# Substitutions in a minibinder against lysozyme

Lysozyme target sequence: MFRASLPGVKLTQGEYDLYMDFTYQFGITNWRSSSMRRNLLNGEYLQACNALPAWRKQAGRDCSLPQNWGPKGCKGVWTRQLERQAKCLAEQG

Starting binder sequence: NLEEEFERLKREMAEAAKRLGLKVLGAVWPTEEQYIIVKYQAPDGKIIAKAFPDIEEAIKFAKEQIEELRRYLQ

Nothing was measured experimentally; all structures and binding effects were computational predictions.

## The strands facing the target helix

Round 1 introduced Ala49Leu and Pro53Gln into the starting binder, the first template, and the modelled interaction got weaker. Binder Ala49, on strand 3, had rested against target Ala86 and Ala90, while binder Pro53, in a loop, only grazed the target. The variant could not be placed reliably. Leucine may have crowded a close fit between alanines, but neither substitution was tested alone.

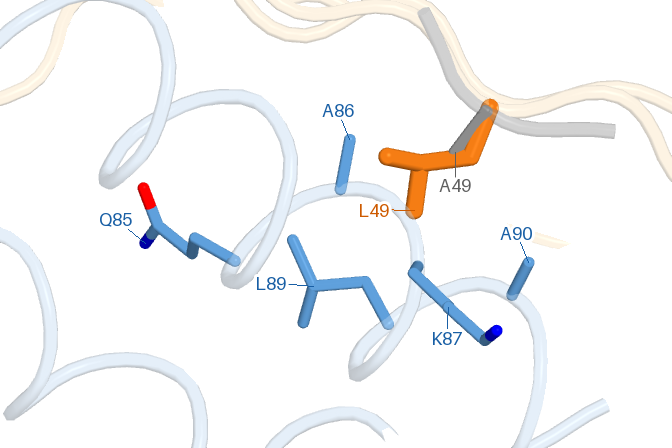
Ala49Leu overlaid on the template's pose, with the old side chain gray, the new one orange, and target Gln85, Ala86, Lys87, Leu89 and Ala90 blue. In every panel, a dashed line is a polar contact in that particular model; some don't hold up in repeat predictions, and the text doesn't count them.

Round 2 tried Tyr35Asn, which was predicted to bind worse. On binder strand 2, the tyrosine had lain against target Pro53, Trp78 and Leu82. No dependable pose emerged with asparagine, whose short, polar side chain probably could not cover this hydrophobic patch.

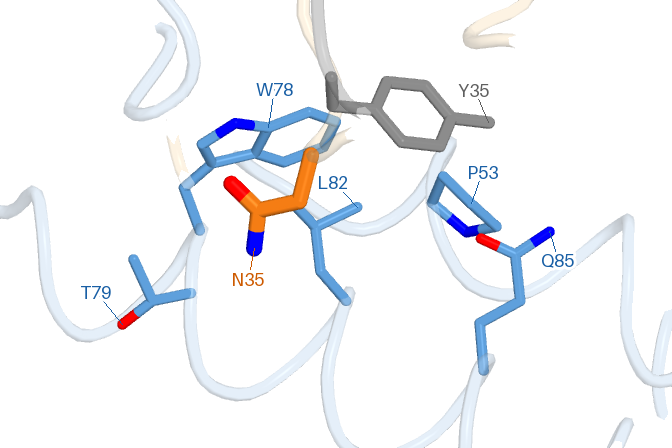
Tyr35Asn superimposed on the template's pose, with target Pro53, Trp78, Thr79, Leu82 and Gln85.

Round 3 paired Lys39Val with Pro53Gln and was inferior by the score. Binder Lys39, on strand 2, had leaned on target Leu89 and hydrogen-bonded to the backbone of Leu89 and Gly93. A valine side chain cannot make such bonds, a plausible cause, although the variant's placement was uncertain and Pro53Gln may have contributed.

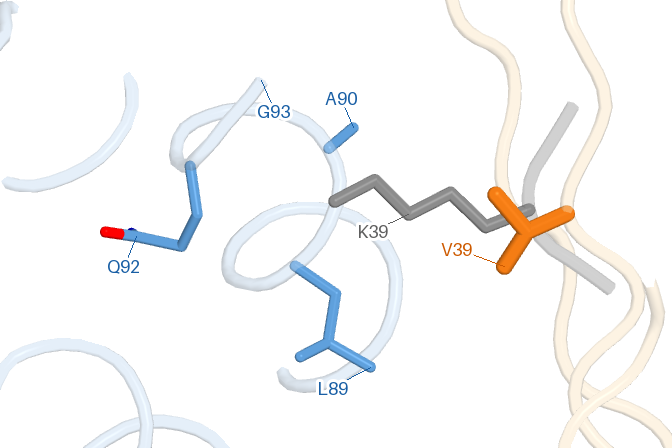
Lys39Val laid onto the template's pose, beside target Leu89, Ala90, Gln92 and Gly93.

In round 4, Glu33Leu and Ala51Pro together left the modelled interaction about the same. Binder loop residue 33 exchanged a salt bridge with target Arg56 for glancing contacts. On strand 3, the new proline kept alanine's contact with target Leu82 and added Glu83 and Ala86. A loss and a gain may have cancelled, and the template stayed unchanged.

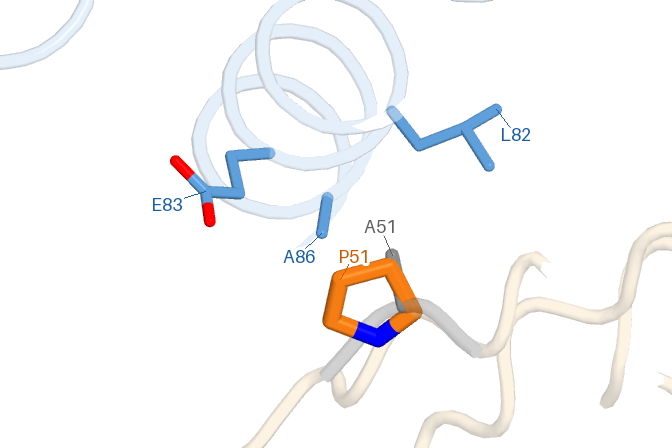
Ala51Pro with target Leu82, Glu83 and Ala86.

Round 5 made the single substitution Lys39Tyr, and predicted binding worsened. With no trustworthy pose, the tyrosine's contacts were unknown. Its rigid ring presumably could not reproduce the reach of lysine's flexible amine toward the backbone of target Leu89 and Gly93.

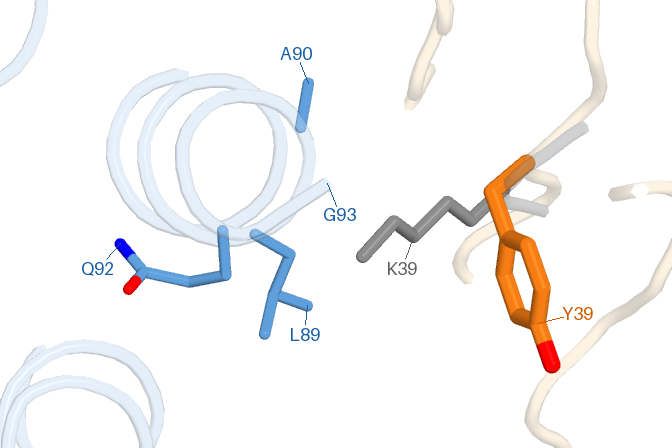
Lys39Tyr overlaid on the template's pose, near target Leu89, Ala90, Gln92 and Gly93.

Round 6 combined Tyr35Val with Ile47Trp, weakening the modelled interaction. Valine offered much less surface to the patch around target Trp78, while tryptophan added bulk where binder Ile47, on strand 3, had fitted against target Ala90 and Gly93. Either mismatch could have explained why the binder found no convincing position.

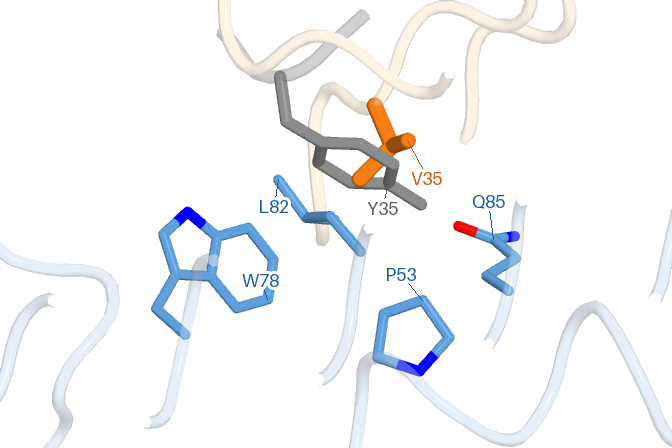
Tyr35Val with target Pro53, Trp78, Leu82 and Gln85.

Round 7 tested Ala51Pro alone. It was predicted to bind far better and became the template. Proline touched target Glu83 as well as Leu82, and binder Val28 gained a contact with target Leu89. The compact ring probably filled space against the helix, and its restricted backbone may have adjusted how the strands sat. Comparison with round 4 suggested that Glu33Leu had offset this benefit in that background.

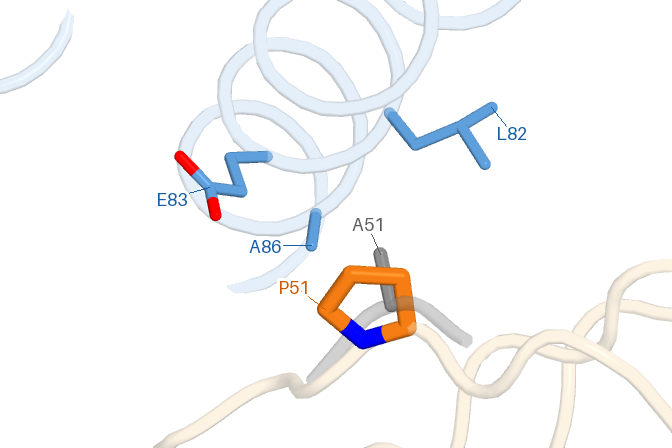
Ala51Pro beside target Leu82, Glu83 and Ala86.

Round 8 repeated Lys39Tyr on the template carrying Pro51, and the modelled interaction got far weaker. The lysine had still been bonding to the backbone of target Leu89 and Gly93, and its replacement again left the pose unresolved. The added packing at binder position 51 apparently could not compensate.

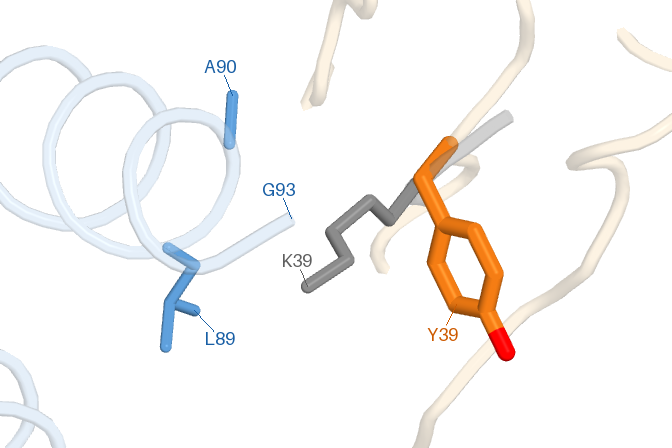
Lys39Tyr superimposed on the template's pose, with target Leu89, Ala90 and Gly93.

## The rim and the central strands

Round 9 brought in Leu25Phe and Pro53Leu, a pair that was superior by the score and was carried forward. Neither old residue had held a steady target contact in the template. Binder Phe25, on strand 1, just brushed target Gly93, whereas Leu53 settled against target Trp69 and Trp78. Elsewhere, binder Trp29 replaced Val28 against target Leu89, binder Glu33 reached target Trp78, and binder Pro51 reached target Ala86. Leucine against aromatic rings offered a likely explanation, though the two substitutions were not separated.

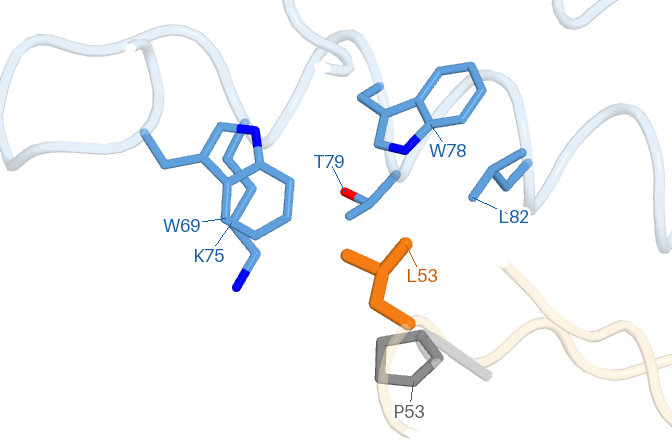
Binder Pro53Leu with target Trp69, Lys75, Trp78, Thr79 and Leu82.

With Lys39Tyr and Pro51Ala, the round 10 variant was predicted to bind far worse. It gave up both the lysine that bonded to the target backbone and the proline seated on target Leu82, Glu83 and Ala86, and it had no reliable pose. Earlier single substitutions suggested that both losses mattered.

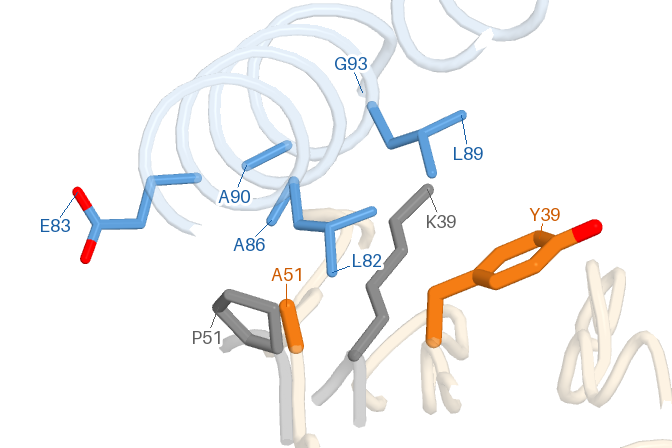
Pro51Ala and Lys39Tyr with target Leu82, Glu83, Ala86, Leu89, Ala90 and Gly93.

Round 11, Tyr35Ile plus Ile47Val, was far inferior by the score. In this template, binder Tyr35 lay against target Trp78, Leu82 and Gln85 and hydrogen-bonded to Gln85, while binder Ile47 covered target Ala90 and Gly93. The new contacts could not be established. Both replacements were smaller, and isoleucine lacked the hydroxyl, so hydrophobic character alone seemed insufficient.

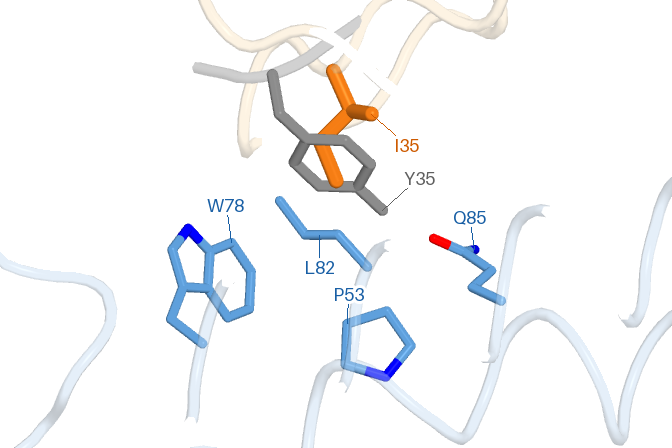
Tyr35Ile with target Pro53, Trp78, Leu82 and Gln85.

Round 12 altered strand 2 through Tyr35Leu and Ile37Val, making the modelled interaction much weaker. Binder Ile37 had contacted target Gln85, Ala86 and Leu89, next to the tyrosine's patch. Trimming both neighbours probably hollowed out the middle of the interface, although the resulting pose was too uncertain to confirm this.

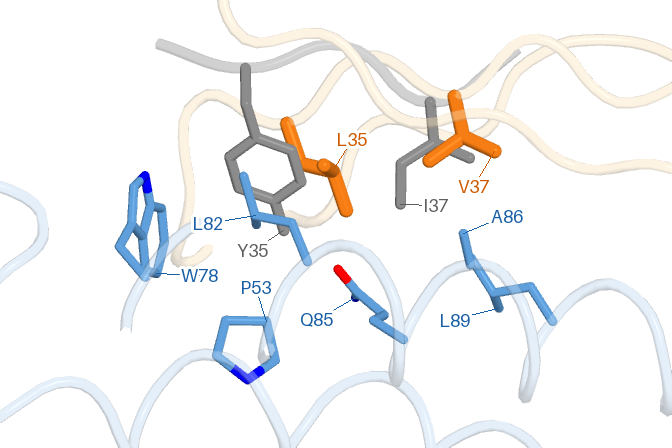
Tyr35Leu and Ile37Val with target Pro53, Trp78, Leu82, Gln85, Ala86 and Leu89.

Round 13 joined Pro30Asn to Glu33Leu. Predicted binding was far better, and this variant became the template. Binder position 30, on strand 1, had no persistent target contact before or after. Leu33 kept the contact with target Trp78 but gave up the packing and salt bridge with Arg56, and binder Trp29 left target Leu89.

These contacts did not explain so large a gain. Leucine may have suited the nonpolar surroundings of Trp78 once binder Leu53 was present, or removing Pro30 may have relaxed the strand. Given round 4, Glu33Leu could not be assumed helpful by itself.

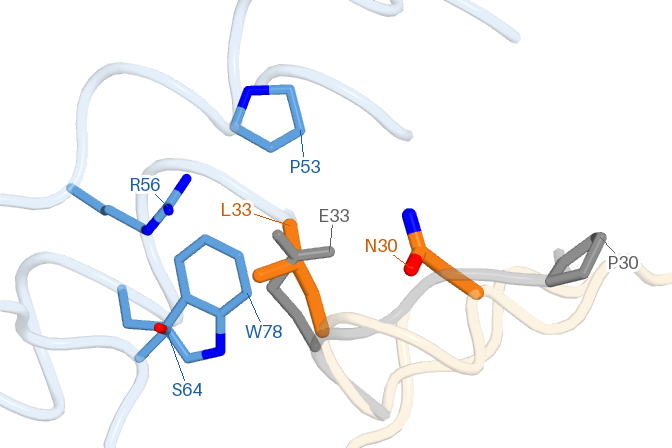
Glu33Leu and Pro30Asn with target Pro53, Arg56, Ser64 and Trp78.

## The supporting helices and the interface edges

Round 14 placed Phe6Leu in binder helix 1 and Gln65Lys in helix 2, and the result was inferior by the score. Neither position engaged the target steadily in either design, so contacts offered no explanation. An indirect effect on the binder's fold was possible.

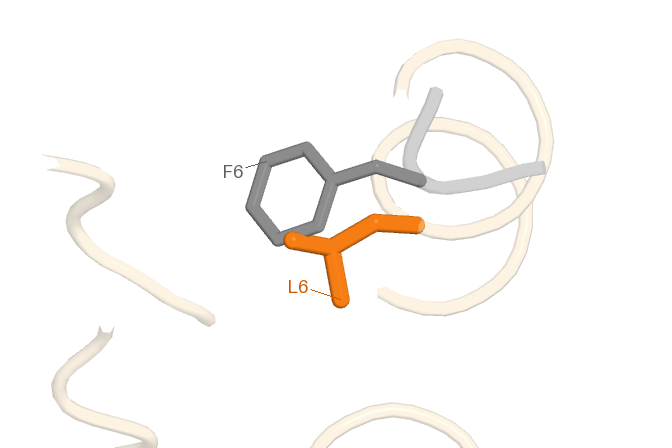
Phe6Leu, with no target residue near enough to be drawn.

In round 15, Lys39Gly and Ile47Pro made the modelled interaction far weaker. Glycine lost the hydrogen bonds to the backbone of target Leu89 and Gly93. Proline retained target Ala90 but no longer reached Gly93, and binder Ala49 also came away from Ala90. Together, the substitutions appeared to loosen the hold on the end of the target helix.

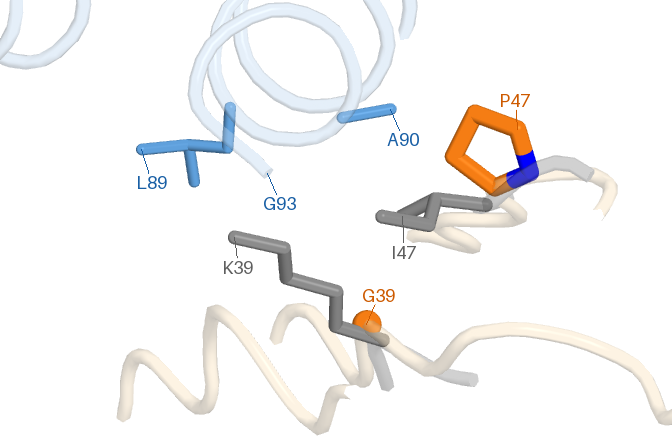
Ile47Pro and Lys39Gly with target Leu89, Ala90 and Gly93.

Round 16 tried Trp29Met, which was predicted to bind about as well as the template and was not kept. Neither side chain at this strand 1 position made lasting contact with the target. Binder Lys39 lost its bond to the backbone of target Leu89, suggesting that this bond was dispensable while the one to Gly93 remained.

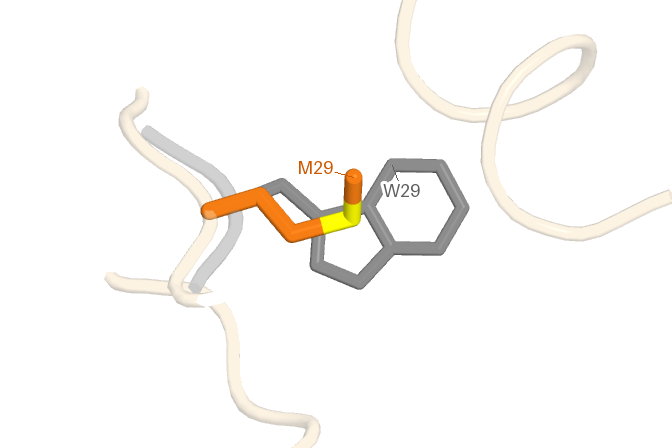
Trp29Met, with no target residue within drawing distance.

Round 17 combined Leu33Met with Leu53Phe and proved far inferior by the score. Methionine touched target Pro53 in addition to Trp78. Binder Leu53 had by then rested only on target Trp69, whereas phenylalanine also reached Lys75, Trp78, Thr79 and Leu82. However, binder Ala49 lost target Ala90. The added contacts did not account for the decline; perhaps the larger loop residues shifted the strands away from the helix.

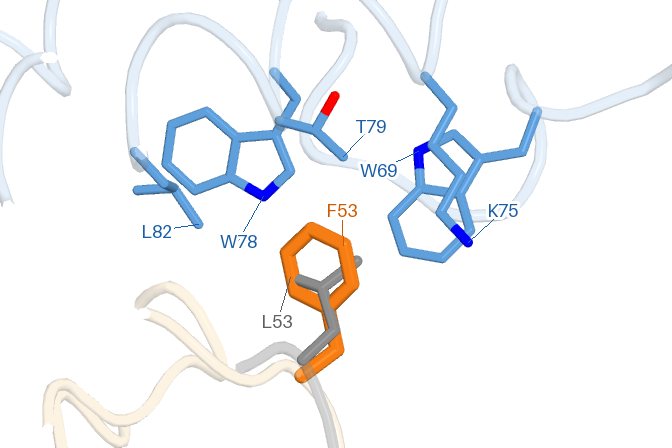
Leu53Phe with target Trp69, Lys75, Trp78, Thr79 and Leu82.

## The whole interface

The best design was the round 13 template, predicted to bind far better than the start and modelled with a confident interface. It carried Leu25Phe, Pro30Asn, Glu33Leu, Ala51Pro and Pro53Leu.

Final binder sequence: NLEEEFERLKREMAEAAKRLGLKVFGAVWNTELQYIIVKYQAPDGKIIAKPFLDIEEAIKFAKEQIEELRRYLQ

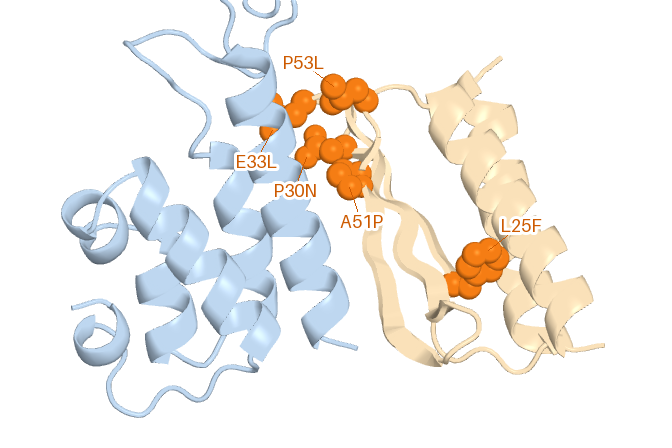
The final complex, with the target pale blue, the binder pale orange and side chains differing from the start as orange spheres.

The predictions favored a closely fitted, mostly nonpolar face along the target helix from Trp78 to Ala90. On binder strand 2, that meant Tyr35, with a ring for target Trp78 and Leu82 and a hydrogen bond to Gln85; Ile37, for packing against target Gln85, Ala86 and Leu89; and Lys39, a long, flexible donor for the target backbone at the helix end. On strand 3, they favored aliphatic Ile47, small Ala49 and compact Pro51, the only substitution shown to help on its own. Leucines at binder positions 33 and 53 met target Trp78 and Trp69, respectively, although each arrived with a partner substitution.

The predictions disfavored replacing binder Tyr35 or Lys39 in every case tried. Less directly, through paired substitutions, they also argued against shrinking Ile37, resizing Ile47, enlarging Ala49, putting glutamine or phenylalanine at binder position 53, and assuming that the supporting helices could be changed freely.